# Shaping an antibody Fv against ribosomal protein eS6

Our target was small ribosomal subunit protein eS6 from Thermoplasma volcanium: MANSLAIIADPKTGKTYKREIPSERMSSLIGRKIGEEVDGVFFDLVGYKMKITGGSSVDGFAMRPDLQTQGKKQILVKYTSGYRGKNGIRKRITARGSIIGSDITQINLKITQYGPTPIEEKKDDQQA

Our starting binder was this antibody Fv: VH: EVQLVQSGAEVKKPGSSVKVSCKASGGTFGNFGVSWVRQAPGQGLEWMGVIITILGSANYAQKFQGRVTITADESTSTAYMELSSLRSEDTAVYYCARRNRDGGALDYWGQGTLVTVSS VL: NFMLTQPHSVSESPGKTVTISCTRSSGDIRGSAVQWYQQRPGSAPTTVIYEDYNRPSGVPDRFSGSIDSSSNSASLTISGLKTEDEADYYCQSDDDYHRTMVFGGGTKLTVL

Computed backbone of the complex, before any changes:
């Protein structure tokens, strides 16, 4: 299993930090879901705690917090976001559930508890 | 109605590199991954890798790891696939493709780019 | 990665029914959705089945997909064969662990 990317938001500063999640640590995150708090030790941030806020699968399917499944599922919806809807029209779409699986390549988190050591800015944290 | 438009055919010598472009026309890639799939003459489809263009992150098939580089330029809505150390076996039509977010299948395909590797 | 194995070729007469198999070498076929693509010579593939069973808009209902967990395979069934159905057909599934796509080897359908 390849490494994944964590995007860690700091709500106090508005900065984001990129951290690679090694495959051995990624296996511990499989089965966790949006809204779940995780220990910052997964990202070498001792004393920190973070909440999973989202993520993306390979090919860019965004995790949906309202779908309590692992992986991609076809669901029926009345209309799609941004569509000028017709009454009674139903459409099958592919959606990615809120539970982390091995297909998740990016995990979005926000800091909920700060540790004793400030987060060091790394080269990869700078985003264009 | 997004369309994927690829760069033109190329003839290359063994040991060189090729870079194929794939531009989204009539839209952008957005959050969607752009896959690269090749097809040697008379052969089947072979998946090479994918990039999520707005994130710049790519994943590759193990066979091509170390020889393929997939990149993107979000300002032009263009993805690129570069294959290095070309061999005659790399002669193929190279496609870019994107999933339909409603269906999970690769519904949008470029027209294909023939790359011929010959001495 | 797992492999998806298809017969190299199948043939059948117009009006008849053909079934193209797609057997997964390791892991459960139900572990990832199966897509089917049609490719005519000189053209890019087009989707005929996605998510195991579903037809995109414009694909006739004589195309159907199925899953057989006992043989660890997916199948594309085309009834009422027409000469325009003559094409190459590929199954495809995701390998979530390796974060790759896997295509079957392809099946040439000849309509005689």
């Amino acid at each position: 299993m390849a490494n994944s990317l964590a995007i860690i938001a700091d709500p106090k500063t508005g900065k984001t930090y990129k951290r690679e999640i090694p495959s051995e640590r990624m296996s511990s995150l499989i089965g966790r879901k949006i809204g779940e708090e995780v220990d910052g030790v997964f990202f070498d941030l001792v004393g920190y705690k973070m909440k999973i806020t989202g993520g993306s699968s390979v090919d860019g399917f965004a995790m949906r917090p309202d779908l309590q499944t692992q992986g991609k599922k076809q669901i029926l919806v009345k209309y799609t976001s941004g569509y000028r809807g017709k009454n009674g029209i139903r459409k099958r779409i592919t959606a990615r559930g809120s539970i982390i699986g091995s297909d998740i390549t990016q995990i979005n988190l926000k800091i909920t508890q700060y540790g004793p050591t400030p987060i060091e800015e790394k080269k990869d944290d700078q985003q264009a | 109605e997004v369309q994927l438009v690829q760069s033109g055919a190329e003839v290359k010598k063994p040991g060189s590199s090729v870079k194929v472009s794939c531009k989204a026309s009539g839209g952008t890639f957005g959050n969607f991954g752009v896959s690269w799939v090749r097809q040697a003459p008379g052969q089947g489809l072979e998946w090479m890798g994918v990039i999520i263009t707005i994130l710049g992150s790519a994943n590759y098939a193990q066979k091509f790891q170390g020889r393929v580089t997939i990149t993107a330029d979000e300002s032009t809505s263009t993805a690129y696939m570069e294959l290095s150390s070309l061999r005659s076996e790399d002669t193929a039509v190279y496609y870019c493709a994107r999933r339909n977010r409603d269906g999970g299948a690769l519904d949008y395909w470029g027209q294909g780019t023939l790359v011929t590797v010959s001495s | 990665n797992f492999m998806l194995t298809q017969p190299h070729s199948v043939s059948e007469s117009p009006g008849k029914t053909v079934t193209i198999s797609c057997t997964r070498s390791s892991g459960d076929i139900r572990g990832s959705a199966v897509q089917w693509y049609q490719q005519r010579p000189g053209s890019a593939p087009t989707t005929v089945i996605y998510e195991d069973y579903n037809r995109p808009s414009g694909v006739p209902d004589r195309f159907s997909g199925s899953i057989d967990s006992s043989s660890n395979s997916a199948s594309l069934t085309i009834s009422g064969l027409k000469t325009e159905d003559e094409a190459d057909y590929y199954c495809q599934s995701d390998d979530d662990y390796h974060r790759t796509m896997v295509f079957g080897g392809g099946t040439k359908l000849t309509v005689l």

Let me introduce the site. It took in the target's N-terminal stretch, a loop from V58 to F61, strand residues K72 and Q74, a loop around Y83, a strand from K91 to T94, and the segment from S102 to Q106.

Binder residues carry HC or LC, for heavy or light chain, and residues without either label are the target's. Numbering is sequential along each chain and follows no antibody scheme. Every effect rested on assessing a predicted complex, so structures and outcomes alike were computed, not measured. A script chose the edits, and each mutant was built on and compared with the best design so far, which I'll call the incumbent.

## CDR-H2 and the strands around Q106

The binder bearing HC L55→Y was predicted to outperform the starting design by a wide margin. With leucine, the Fv could not be placed on the target with any confidence. With tyrosine, the ring lay against L5, I7 and Q106. A broad aromatic side chain plausibly covered this patch better, although there were no reliable earlier contacts to compare. This mutant became the incumbent.

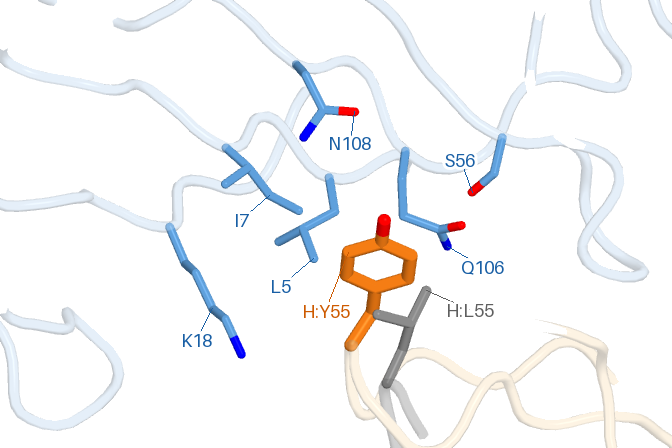
HC L55→Y, with the old side chain gray, the new one orange, and target residues including L5, I7 and Q106 blue. Only one of the repeated predictions is pictured each time, with dashes for its possible hydrogen bonds; the description keeps to bonds found in a majority of the models.

Introduced into the same loop, HC S57→T left the predicted affinity about where it was. Serine hydrogen-bonded to Q106, and threonine kept that bond while also leaning on L5. Both carry a hydroxyl, and the extra methyl apparently added little. The incumbent stayed.

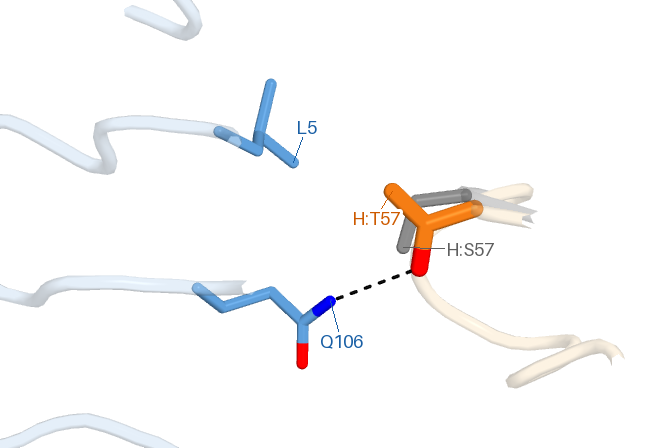
HC S57→T beside target residues L5 and Q106.

The expected effect of pairing HC S57→T with HC G104→S, in CDR-H3, was that binding got neither stronger nor weaker. Threonine behaved as before. The glycine had only grazed F61, whereas the new serine hydrogen-bonded to T94. Meanwhile, LC E51 stopped resting against I93 and T94, so gains and losses may have cancelled. Neither edit was kept.

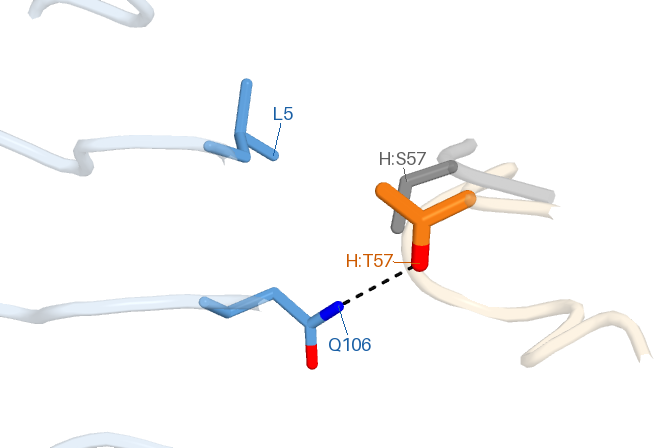
HC S57→T in the double mutant, with target residues L5 and Q106.

## CDR-H1 and the loop around G60

HC F32→M, within CDR-H1, had a neutral influence on modelled binding. Phenylalanine had rested on G60, and methionine settled against F61 instead. One nonpolar contact seems to have stood in for another, and the incumbent remained.

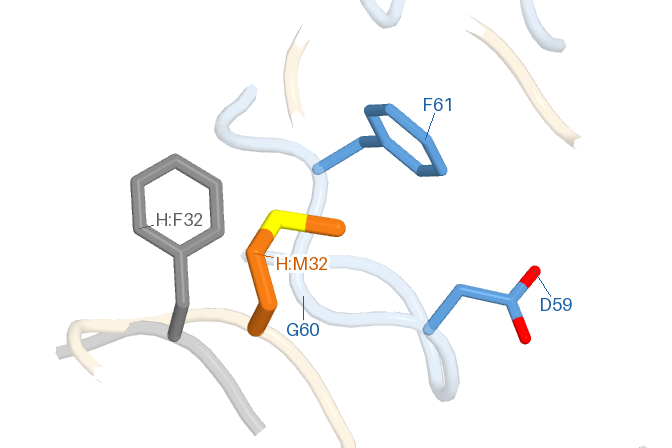
HC F32→M next to target residues D59, G60 and F61.

Relative to the incumbent, HC F32→Q made an equivalent binder in the prediction. The polar glutamine merely brushed D59 and G60, so the ring's contact with G60 was probably dispensable. Compensation was also possible, since both mutants at this position gained a salt bridge from HC D102 to K91. Phenylalanine stayed.

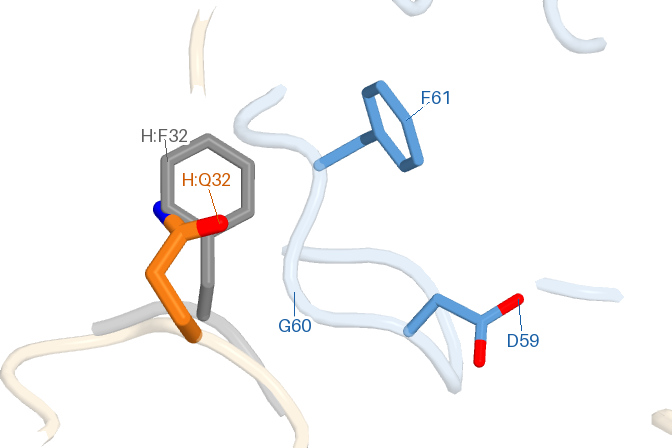
HC F32→Q with target residues D59, G60 and F61.

## CDR-H3 near R84, and CDR-L3 near K72

The computed verdict on HC N100→S was a slight setback. This CDR-H3 asparagine had lain against R84, while the shorter serine found no lasting contact. The whole binder also shifted, and HC Y55 lost its contact with I7 while gaining a hydrogen bond to Q106. The small cost could have come from the shorter reach or from the wider rearrangement. The edit was dropped.

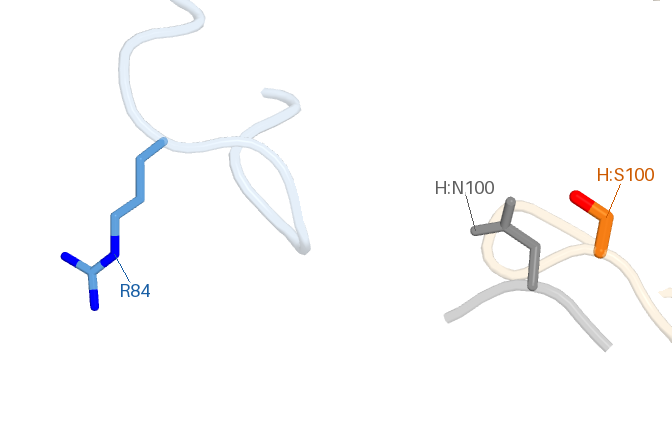
HC N100→S and target residue R84.

Introduced into CDR-H3, HC D107→E gave a predicted affinity that was conserved. Aspartate had formed a salt bridge with R84, and glutamate, despite its identical charge, held no steady contact. Perhaps that bridge was worth little, or perhaps a new hydrogen bond from the HC D102 backbone to R84 helped replace it. The incumbent was unchanged.

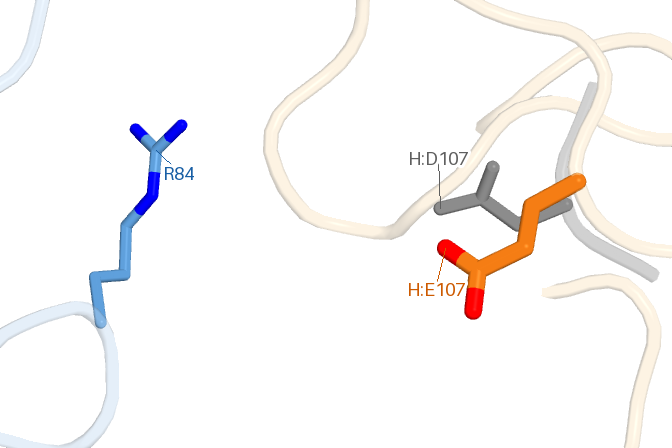
HC D107→E and target residue R84.

The predicted effect of HC A105→Y together with LC D94→Y was that binding got far weaker. The alanine, in CDR-H3, had just skimmed R84. The aspartate, in CDR-L3, had formed a salt bridge with K72, though it also sat near the like-charged D59. With both tyrosines present, no reliable binding arrangement emerged. Added bulk or the lost charge pair could have been responsible, but I can't separate the edits, and both were discarded.

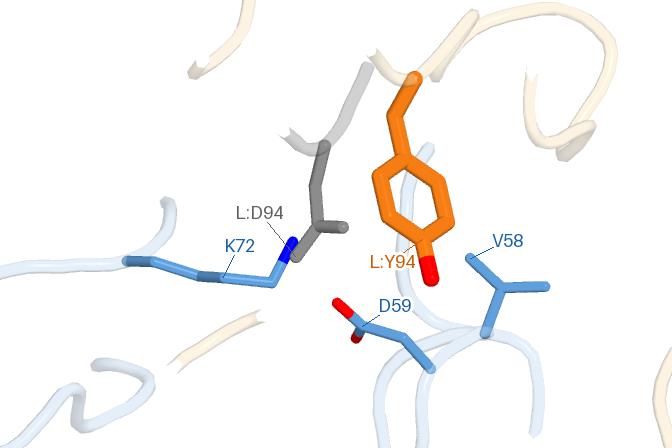
LC D94→Y among target residues V58, D59 and K72.

## The light chain facing R92 and D59

The binder bearing LC Y53→D and LC M101→K outperformed the incumbent in the prediction. In CDR-L2, tyrosine had leaned on R92, and aspartate now formed a salt bridge with it. In CDR-L3, methionine had lacked a steady partner, and lysine paired with D59.

Notice that the neighbours adjusted. LC D52 gave up its own bridge to R92, HC R99 traded its bridge to D59 for a hydrogen bond to that residue's backbone, and HC D102 gained contacts with I93 and T94. Each edit put an opposite charge beside a charged target residue, which plausibly explains the gain, but the credit belongs to the pair. Both were carried forward in the new incumbent.

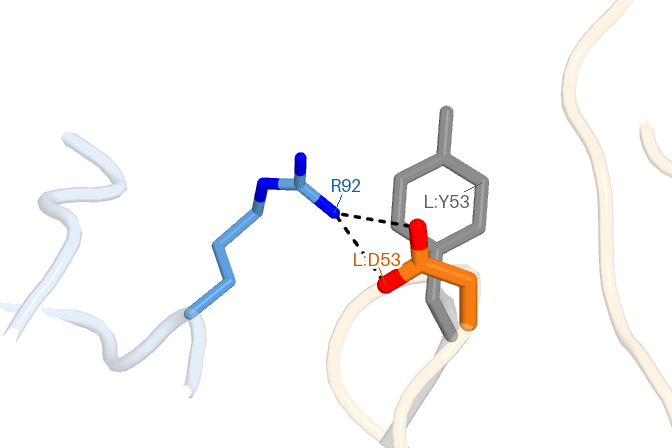
LC Y53→D facing target residue R92.

LC N54→Q, within CDR-L2, slightly favored modelled binding. Asparagine had hydrogen-bonded to the backbone of R92. Glutamine preserved that bond and also nestled against the residue, presumably because its extra methylene offered more surface with the same amide chemistry. This mutant took over as the incumbent.

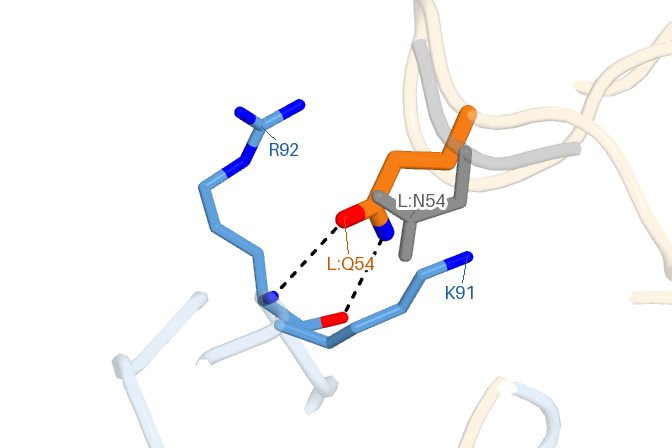
LC N54→Q alongside target residues K91 and R92.

## CDR-H3 and CDR-L2 around I93 and R84

Relative to that incumbent, HC G103→L was predicted to make an equally good binder. Glycine had made glancing contact with F61 and T94, and leucine lay against I93. There was evidently room for a larger side chain, but the contacts don't explain why this hydrophobic pairing brought no gain. It was not kept.

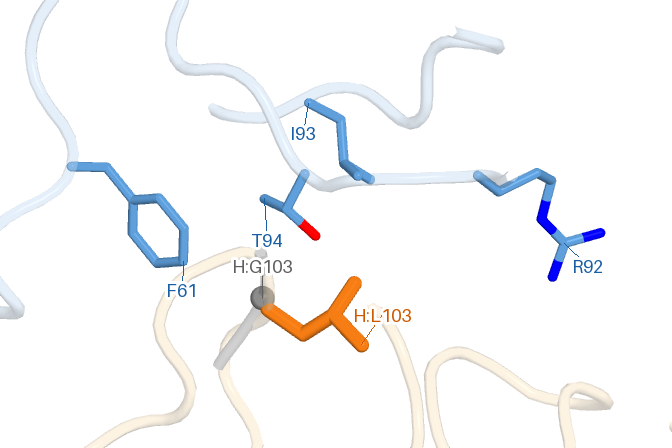
HC G103→L with target residues F61, R92, I93 and T94.

For LC P56→D, the computed result was a neutral change. Proline had made no lasting contact, whereas aspartate formed a salt bridge with R84. Across the interface, however, HC Y55 came away from I7 and HC S57 lost its bond to Q106. Those losses may have offset the bridge, or pairing with R84 may simply have been worth little. Proline stayed.

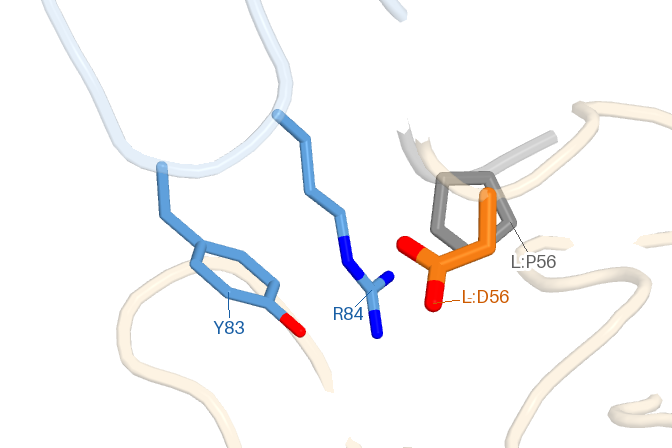
LC P56→D near target residues Y83 and R84.

The binder bearing HC D102→Q was predicted to perform like the incumbent. Both residues rested against I93 and made a backbone-to-backbone hydrogen bond with T94. Neither contact requires a negative charge, which probably explains the tolerance. The edit was set aside.

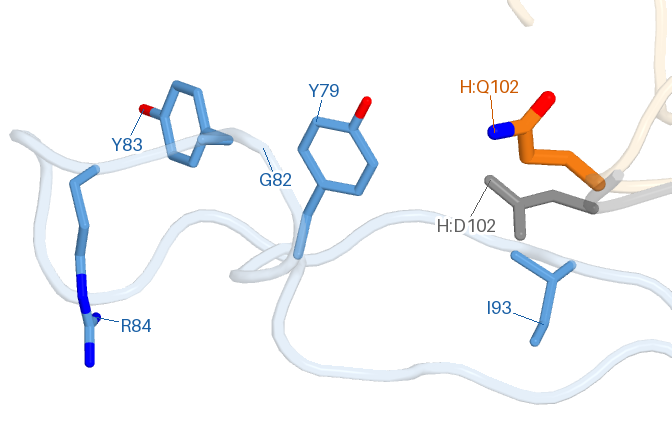
HC D102→Q with target residues including Y83, R84 and I93.

## CDR-L3 at the target's N-terminus, and the base of CDR-H3

Introduced together, HC D107→F and LC R99→K gave a predicted affinity that was compromised. In this incumbent HC D107 had no steady partner, and phenylalanine found none either. LC R99, by contrast, had hydrogen-bonded to S4 and to the backbones of A2, N3, S102 and I104, while lying against V58 and T105.

Lysine kept the charge and the packing but lost those hydrogen bonds. Arginine's flat guanidinium group can donate bonds across a wider span than lysine's amine, so I suspect that loss, although the lysine edit was never tested alone. Neither edit was retained.

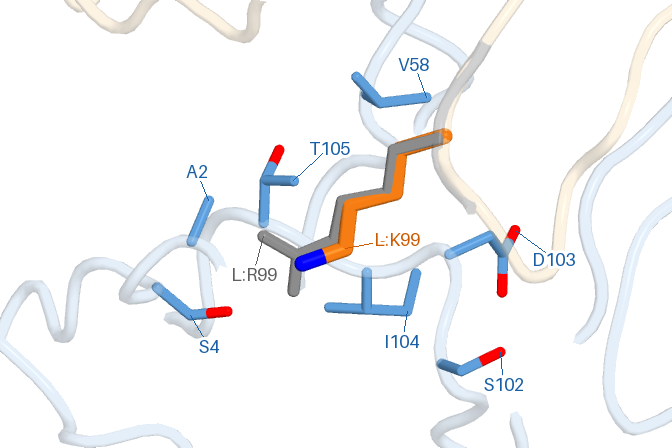
LC R99→K amid target residues including A2, S4, V58, S102, I104 and T105.

The expected effect of HC D107→Y was that binding became neither stronger nor weaker. Like the aspartate, tyrosine made no sustained contact with the target, and the incumbent stayed. Tolerance of an aromatic ring here strengthened the suspicion about lysine in the previous mutant, though tyrosine is an imperfect stand-in for phenylalanine.

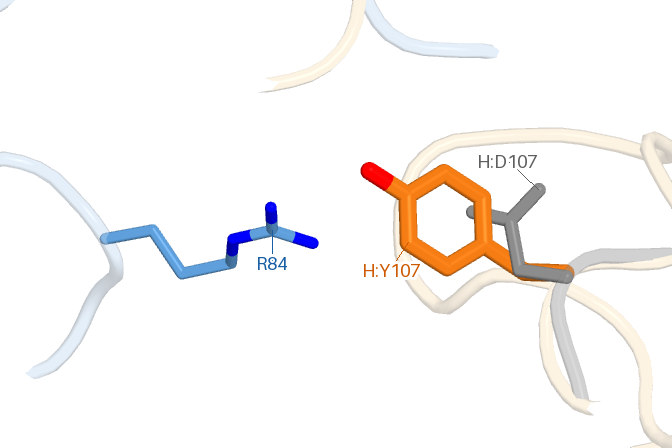
HC D107→Y and target residue R84.

## The whole interface

The best design overall carried HC L55→Y, LC Y53→D, LC N54→Q and LC M101→K. It ranked far above the start, and its interface was predicted with confidence.

Here is its sequence: VH: EVQLVQSGAEVKKPGSSVKVSCKASGGTFGNFGVSWVRQAPGQGLEWMGVIITIYGSANYAQKFQGRVTITADESTSTAYMELSSLRSEDTAVYYCARRNRDGGALDYWGQGTLVTVSS VL: NFMLTQPHSVSESPGKTVTISCTRSSGDIRGSAVQWYQQRPGSAPTTVIYEDDQRPSGVPDRFSGSIDSSSNSASLTISGLKTEDEADYYCQSDDDYHRTKVFGGGTKLTVL

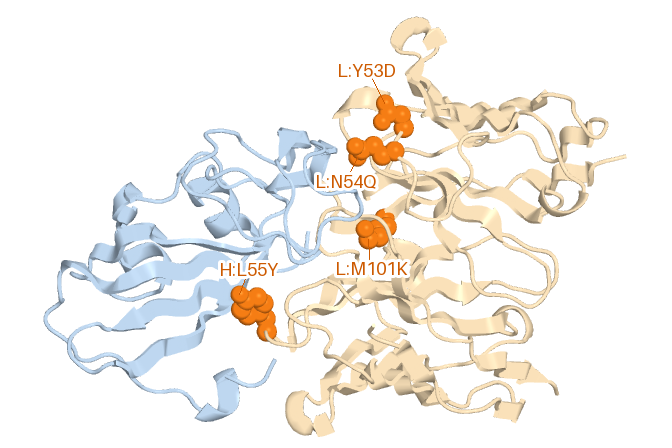
The whole final complex, with the target pale blue, the binder pale orange, and side chains that differ from the start as orange spheres.

So what did this target want from a binder? On the heavy chain, the predictions favored tyrosine at HC 55 against I7 and Q106, the clearest gain from a single edit, with a hydroxyl at HC 57 beside it. HC G33 and HC R99 held the loop around D59 through its backbone, while HC 102 bonded to the backbone of T94 as either aspartate or glutamine.

On the light chain, they favored complementary charges: aspartate at LC 53 for R92 together with lysine at LC 101 for D59, while LC D94 and LC D96 paired with K72. LC E51 supplied hydrogen bonds to Q74 and T94, glutamine at LC 54 added a little, and arginine at LC 99 appeared to suit the cluster of backbone groups around the target's N-terminus.

The predictions argued against placing tyrosines at HC 105 and LC 94 together, against combining lysine at LC 99 with phenylalanine at HC 107, and mildly against shortening HC N100 to serine. They were indifferent to the other substitutions tried at HC 32, 57, 102, 103, 104 and 107 and at LC 56, where a new contact, even a salt bridge, was not enough to improve predicted binding.